# Mutating a nanobody against an RraB-domain protein

The starting design was a nanobody modelled against a Burkholderiales protein containing a regulator of ribonuclease activity B (RraB) domain.

Target sequence, possibly one domain of the protein: MRKIIVAMAVLFLSTAYADRDALVIQALIANGSDTSKVHEIDFFLDFENLTQANVVAESMESQGFSVKVFENEDQTATIEAKKSLIPTLDNIHRISSYLDKLTTKHGGSYDGWGTEIVE

Starting nanobody: EVQLVESGGGLVEAGGSLRLSCVASGLFSSANSTAWFRQVPGQEREFVSHIRSSRGRTYYADSVKGRFTISRDNAKNAMYLQMNELKPDDTAVYYCAAIYAAVRDRSSAEAYDFWGQGTQVTVSS

Computed backbone of the complex, before any changes:
């Protein structure tokens, strides 16, 4: 189970607060992660059914993700995909944009990402 | 720093209702998951309910299903727990919690990074 603590001083009401990826990176740093190092990052995607998830999983595997597909009790499905990279904002934004586009095309949604601390 | 403040606790008779509120000073709307937990002294925090930012999906502990309703108002930067048909066994300190990262198990207290100070709910028989 991964734990990430966000330790942000004063919150600014701006587009930066809408940037969920930046908030996760700041939480990693606050928890002692060295974000200049490679992390094994987990990405989570949600789908209405297993068929949609399997199509997307195949595409993601071709892009170098290690993918696990889970079917939930209500017959929805979740992808947990792993990829090792340095979690810079640019690197994460590129993946988030790709995943957002891919999931929306196939009836799903991109839930977000997390990783264990790397000191 | 995100700060979470609960309110709405109190003393209520069995069968009654209470509505808990949690207001965040930070980007509550950007949290991946927000949740209610409860704790009886000497016990670990028990999952009550969570709501995901993705599609607004809600999940409930079996002990509260059908009686409690979690909701979120992103415009007010707030989360609520409507508690109906309260029982003495619902007596506890209720905490709101939040996490920005995605995780697989959102029902574990260890998944959450930010916690309020708690609000006491006491249900008399």
């Amino acid at each position: 189970m991964r734990k990430i603590i966000v330790a942000m001083a004063v919150l600014f009401l701006s587009t930066a607060y809408a940037d969920r990826d930046a908030l996760v990176i700041q939480a990693l740093i606050a928890n002692g992660s060295d974000t200049s190092k490679v992390h094994e990052i987990d990405f989570f995607l949600d789908f209405e059914n297993l068929t949609q998830a399997n199509v997307v999983a195949e595409s993601m595997e071709s892009q170098g993700f290690s993918v696990k597909v889970f079917e939930n009790e209500d017959q929805t499905a979740t992808i947990e995909a792993k990829k090792s990279l340095i979690p810079t904002l640019d690197n994460i934004h590129r993946i988030s944009s790709y995943l957002d586009k891919l999931t929306t095309k196939h009836g799903g949604s991109y839930d977000g990402w997390g990783t264990e601390i790397v000191e | 720093e995100v700060q979470l403040v609960e309110s709405g606790g109190g003393l209520v008779e069995a069968g009654g209702s209470l509505r808990l509120s949690c207001v965040a000073s930070g980007l509550f709307s950007s949290a991946n998951s927000t949740a209610w937990f409860r704790q009886v002294p000497g016990q670990e925090r028990e999952f009550v309910s969570h709501i995901r930012s993705s599609r607004g999906r809600t999940y409930y502990a079996d002990s509260v299903k059908g009686r409690f309703t979690i909701s979120r108002d992103n415009a007010k930067n707030a989360m609520y727990l409507q508690m109906n048909e309260l029982k003495p066994d619902d007596t506890a300190v209720y905490y709101c919690a939040a996490i920005y990262a995605a995780v697989r198990d959102r029902s574990s207290a260890e998944a959450y990074d930010f916690w309020g100070q708690g609000t006491q709910v006491t249900v008399s028989s």

Numbering runs sequentially along each chain rather than following an antibody scheme. All structures and outcomes here were computed, and none was confirmed by experiment.

In CDR1, L27 and S30 met target Y17, while N32 hydrogen-bonded to target D111. The arginines R52, R55 and R57 of CDR2 and R104 and R106 of CDR3 paired with acidic target residues. CDR3 also laid Y100 and A101 against a target helix, and A102 against its strands. Each nanobody mutant was compared with the incumbent, the best design up to that point.

## N32Y/Y100F

N32Y/Y100F scored far below the starting design. N32 had hydrogen-bonded to both the backbone and side chain of target D111, and Y100 had rested on target L23. The mutant could not be placed reliably. A bulky ring may not fit at position 32, although the loss of Y100's hydroxyl could also have contributed.

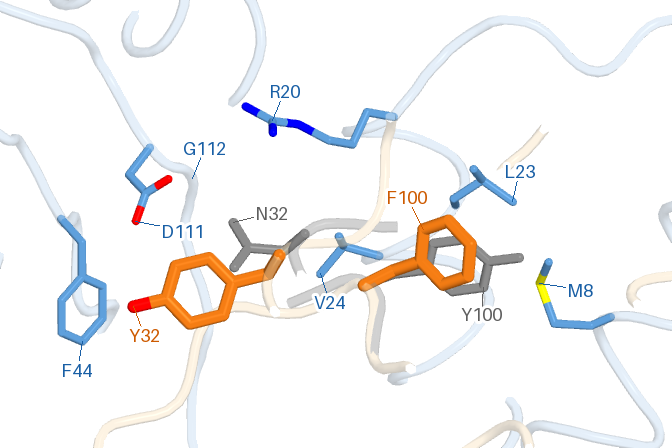
N32Y/Y100F near target L23 and D111, with old side chains gray, new ones orange and target residues blue. In every panel, a dashed line is a polar contact in that particular model; the description keeps to bonds found in a majority of the models.

## L27I/S30E

With L27I/S30E, the modelled interaction got stronger. Both positions left target Y17 as the pose shifted. I27 settled against target L23, while E30 lay along target A18, R20 and L23 and formed a salt bridge with R20. Glutamate's length and charge plausibly suited this partly nonpolar, partly basic patch. Although R55 lost its hydrogen bond to target G107, this mutant became the incumbent.

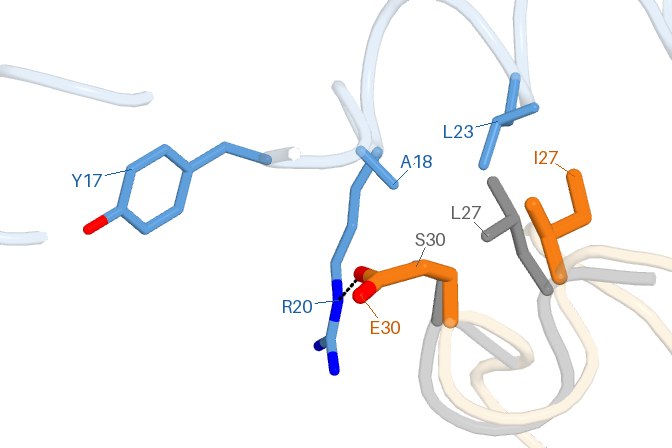
L27I/S30E with target Y17, A18, R20 and L23.

## R52N/V103T

R52N/V103T was predicted to bind far worse. R52 had formed salt bridges with target D46 and D111, whereas the short, neutral asparagine only hydrogen-bonded to D111. Position 103 grazed target F44 before and after. The pose moved and R57 and R106 lost their salt bridges too, which suggests that R52 helped to orient the nanobody.

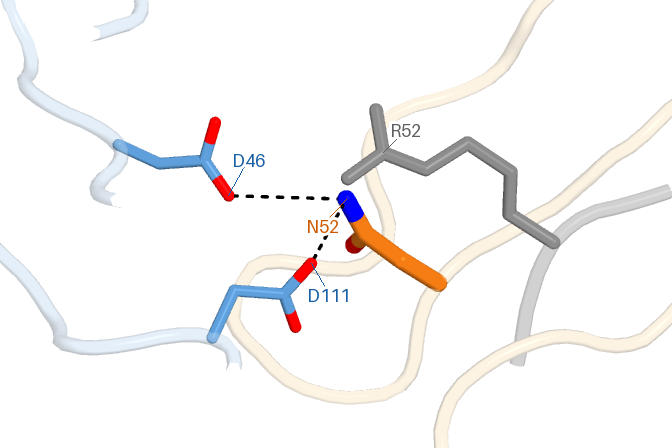
R52N beside target D46 and D111.

## T34M/R104S

T34M/R104S ranked lower. Serine kept R104's contact with target F44 but gave up the salt bridge to target E80, a likely cost. Position 34 had no consistent target contact in either form. In the altered pose, N32 and R106 also lost bonds to target D111.

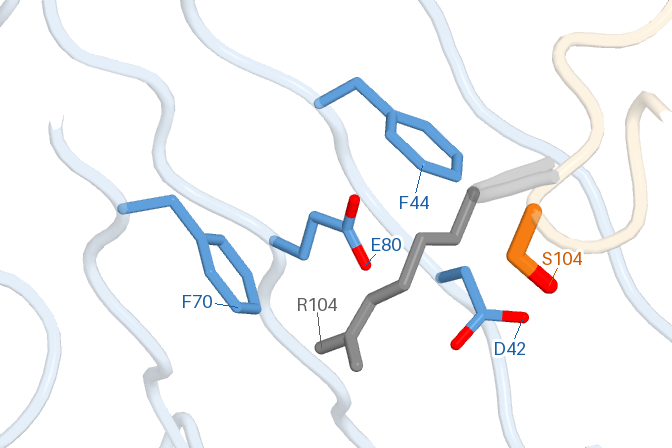
R104S among target D42, F44, F70 and E80.

## E30D/N32Y

Predicted binding was much weaker for E30D/N32Y, which had no dependable placement. Aspartate shortened the side chain that had reached target R20, and tyrosine replaced the amide bonded to target D111. N32Y had now accompanied this result with different partners, making it the likelier cause.

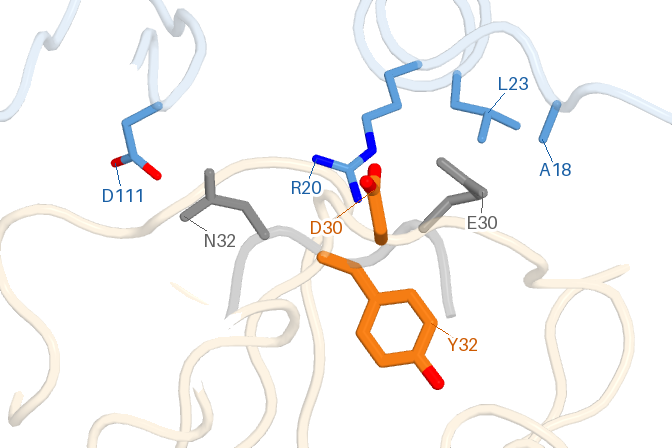
E30D/N32Y laid onto the earlier design's pose, with target A18, R20, L23 and D111.

## I27N/V103P

I27N/V103P fell far below the incumbent. Position 27 still lay against target L23, position 103 still brushed target F44, and the pose shifted. These contacts do not explain the drop, though a polar amide may sit poorly against leucine, and proline may have distorted CDR3.

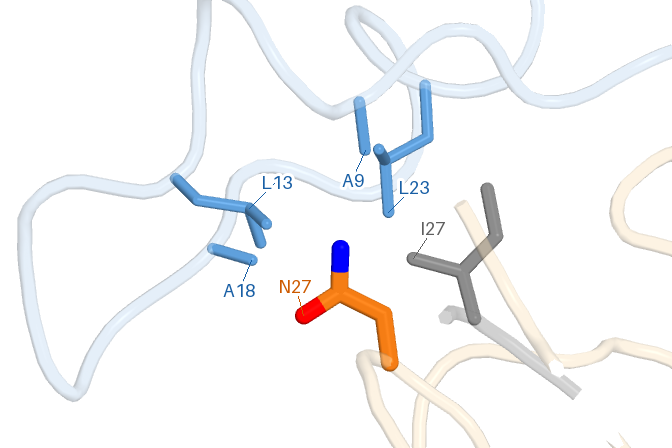
I27N with target A9, L13, A18 and L23.

## I27L/E30L

I27L/E30L ranked about level with the incumbent, which stayed. L27 retained contact with target L23. L30 covered target A18 and L23, and a backbone hydrogen bond to target R20 replaced the salt bridge. Since this mutant differed from the start only at position 30, filling that patch appeared useful even without a charge.

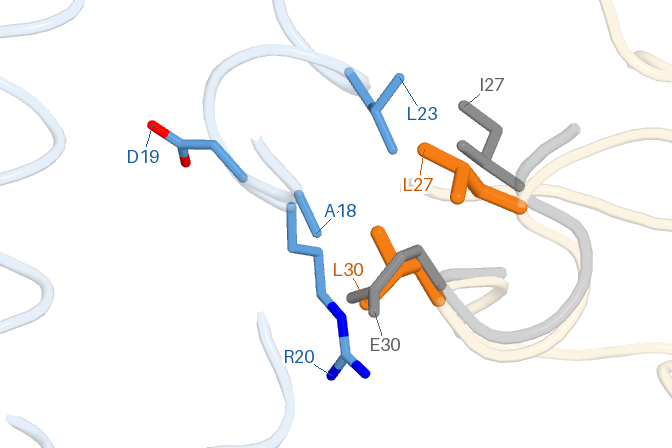
I27L/E30L with target A18, D19, R20 and L23.

## S29R/R106E

The modelled interaction became much weaker with S29R/R106E. S29 had only skimmed target R20, and R29 hydrogen-bonded to the backbone of target A16. E106 lost the arginine's salt bridge to target D111, while N32 lost a hydrogen bond to that same aspartate. Reversing a charge near this acidic surface was probably costly.

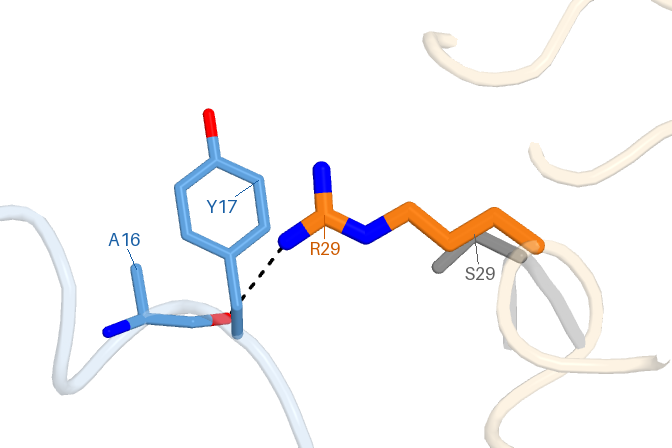
S29R near target A16 and Y17.

## V103L/D113G

V103L/D113G ranked far lower. Leucine touched target F44 as lightly as valine had, and glycine removed D113's hydrogen bond to target N31. The pose shifted, and R57 parted from target D74. The lost bonds or a floppier CDR3 could be responsible, but all the mutants at position 103 had fared badly, so that site remained suspect.

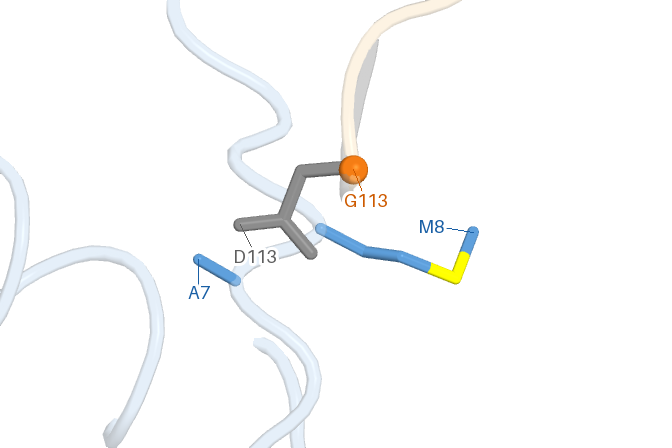
D113G near target A7 and M8, with the old binder laid onto the new pose.

## S54R/R57Y

S54R/R57Y left predicted binding essentially unchanged and was not retained. S54 had made only slight contact with target D46, S109 and D111. R54 hydrogen-bonded to the backbone of target Y110 but approached the like-charged target R20. Y57 gave up the salt bridge to target D74. Either the effects cancelled or each was small.

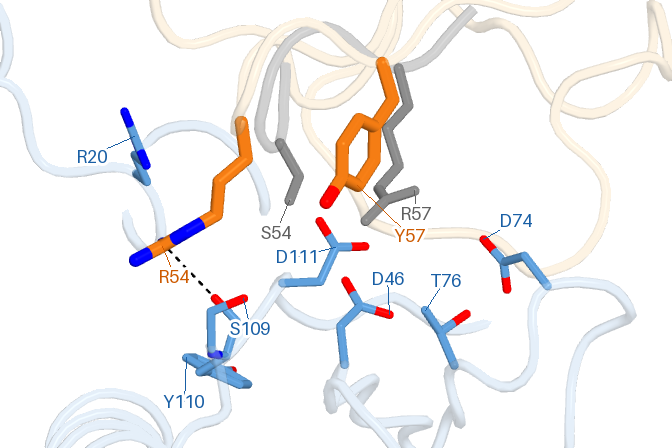
S54R/R57Y with target R20, D46, D74, Y110 and neighbouring residues.

## I27T/R52N

I27T/R52N scored below the incumbent. Threonine lost contact with target L23, and N52 again traded salt bridges with target D46 and D111 for a hydrogen bond to D111. This repeated decline strengthened the case for a positive charge at position 52.

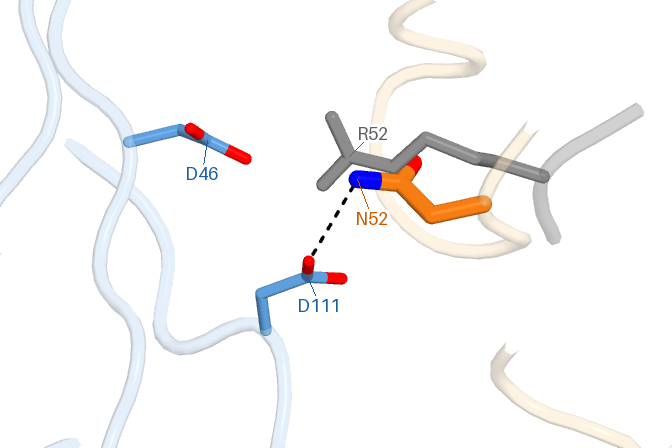
R52N from the I27T/R52N mutant, beside target D46 and D111.

## Y100F/A102L

Y100F/A102L was predicted to bind much worse, and its position on the target was uncertain. Y100 had covered target L23 and V24. A102 had nestled against target F44, G112 and W113, with its backbone hydrogen-bonded to that of W113. So close an approach probably leaves little room for leucine, although Y100F was never tested alone and cannot be cleared.

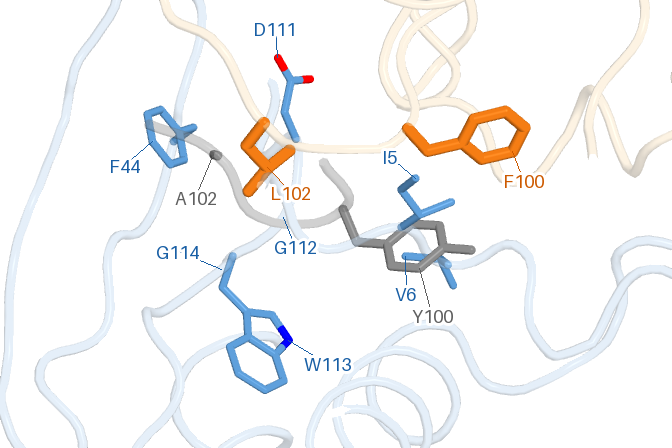
Y100F/A102L with target F44, G112, W113 and surrounding residues.

## E30S/R55G

E30S/R55G scored far lower. Serine made only glancing contact with target R20 and L23, giving up glutamate's packing and salt bridge. Glycine removed R55's faint contact with target S109. The pose changed, and R106 switched from target D111 to E80. The result again fitted a need for a substantial side chain at position 30, though glycine may also have loosened CDR2.

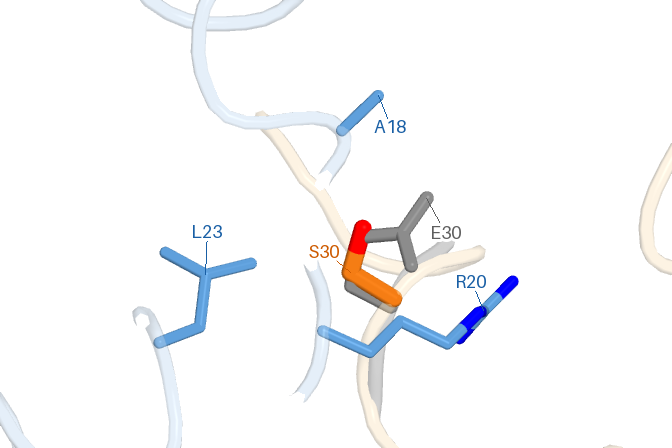
E30S with target A18, R20 and L23.

## S29N/N32L

For S29N/N32L, predicted binding weakened sharply and no trustworthy arrangement emerged. S29 had contributed little contact with target R20, whereas N32 had bonded to target D111. Leucine is close to asparagine in size but its side chain cannot hydrogen-bond, suggesting that position 32 needed polarity as well as a compact shape.

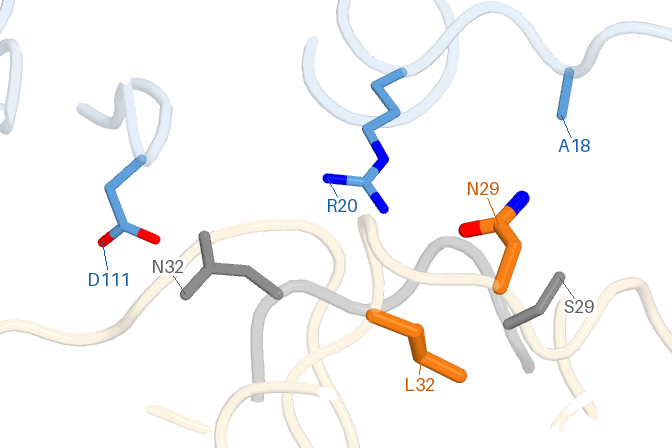
S29N/N32L laid onto the earlier design's pose, with target A18, R20 and D111.

## I27A/R52K

I27A/R52K scored about the same as the incumbent and did not replace it. Lysine preserved the salt bridges to target D46 and D111, consistent with charge mattering more than arginine's particular shape. Alanine only grazed target L23, so bulk at position 27 seemed dispensable, though new hydrogen bonds from S53 and S54 may have compensated.

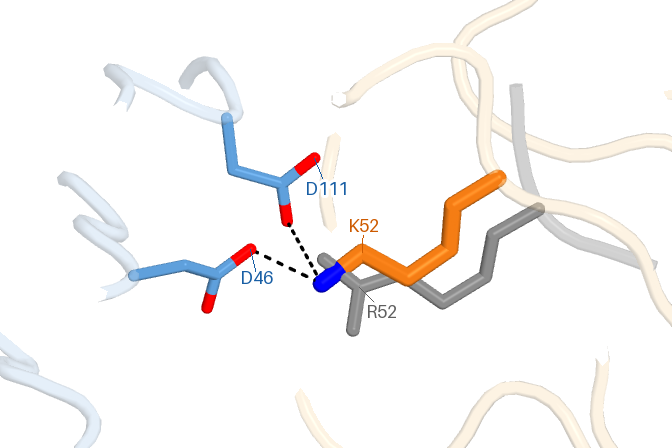
R52K beside target D46 and D111.

## Y100I/D113S

Y100I/D113S weakened the modelled interaction. Isoleucine still lay against target L23 and V24, but serine lost D113's hydrogen bond to target N31, and the pose shifted. The missing bond or the smaller side chain at position 100 may have loosened the hold on this helix.

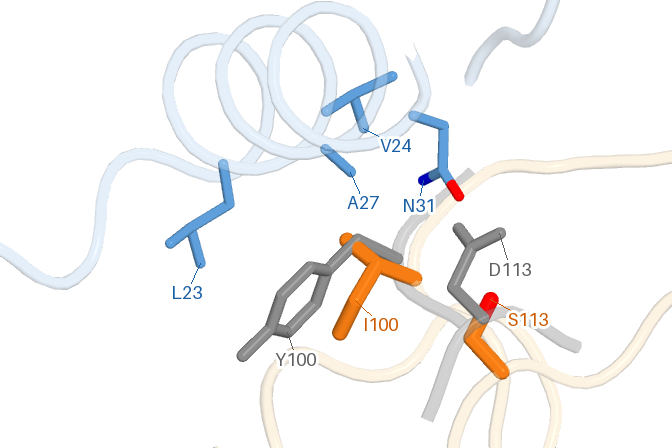
Y100I/D113S along target L23, V24, A27 and N31.

## S53R/A109P

S53R/A109P ranked higher and became the incumbent. S53 had scarcely reached target R20. R53 lay against it and hydrogen-bonded to the backbone of target D111, gains that may have outweighed the repulsion between like charges. Binder position 109 had no lasting target contact, though proline could have stiffened CDR3. R57's salt bridge to target D74 disappeared, suggesting it was expendable.

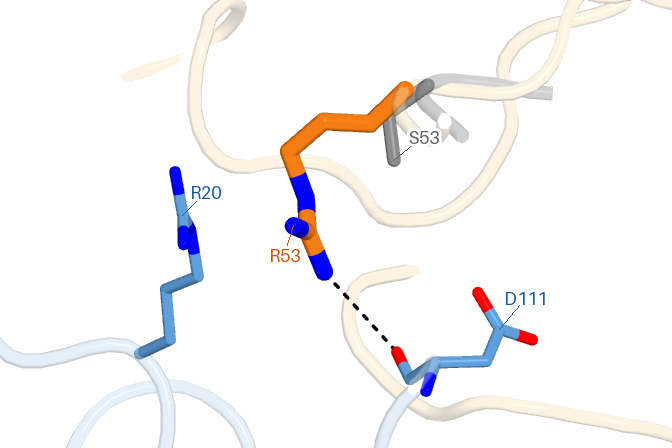
S53R with target R20 and D111.

## S54L/F114M

S54L/F114M was predicted to bind better and took over as incumbent. Leucine fitted against target D46, S109 and D111, which serine had only brushed, and R55 gained a hydrogen bond to target S109. Binder position 114 had no persistent contact before or after. Fuller coverage of the strands is the simplest explanation, although the mutations were not separated.

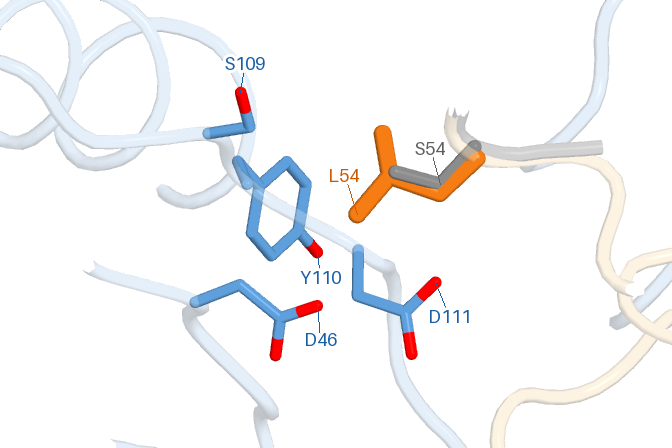
S54L with target D46, S109, Y110 and D111.

## What the predictions favor

The best design carried L27I/S30E/S53R/S54L/A109P/F114M. It ranked far above the start, and its interface was predicted with confidence.

Final nanobody: EVQLVESGGGLVEAGGSLRLSCVASGIFSEANSTAWFRQVPGQEREFVSHIRRLRGRTYYADSVKGRFTISRDNAKNAMYLQMNELKPDDTAVYYCAAIYAAVRDRSSPEAYDMWGQGTQVTVSS

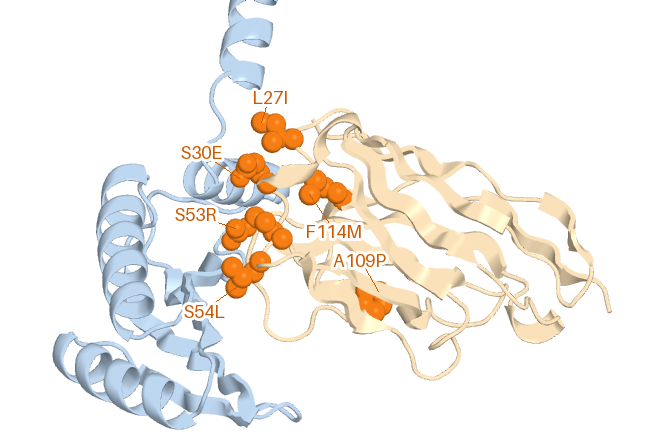
The final complex, with the target pale blue, the binder pale orange and side chains that differ from the start as orange spheres.

On the target's strands, the predictions favor a binder built around target D111 and its acidic neighbours. This means asparagine at binder position 32, arginine or lysine at 52, and arginine at 106, with binder R104 reaching target E80. Binder R53 and L54 add close contact around this centre, and a small residue at 102 appears to let the backbone pair with target W113.

On the helical side, they favor glutamate or leucine at binder position 30 to cover target A18 and L23 beside R20. Binder Y100 against target L23 and V24, and binder D113 bonded to target N31, are worth keeping. Binder positions 27 and 57 appear more forgiving.

The changes to avoid are bulky or nonpolar residues at 32, loss of positive charge at 52, 104 or 106, a short side chain at 30 and a larger one at 102. Polar residues at 27 and replacements for V103 also warrant caution. Because the mutations came in pairs, these preferences are inferences, firmest where a result recurred with different partners.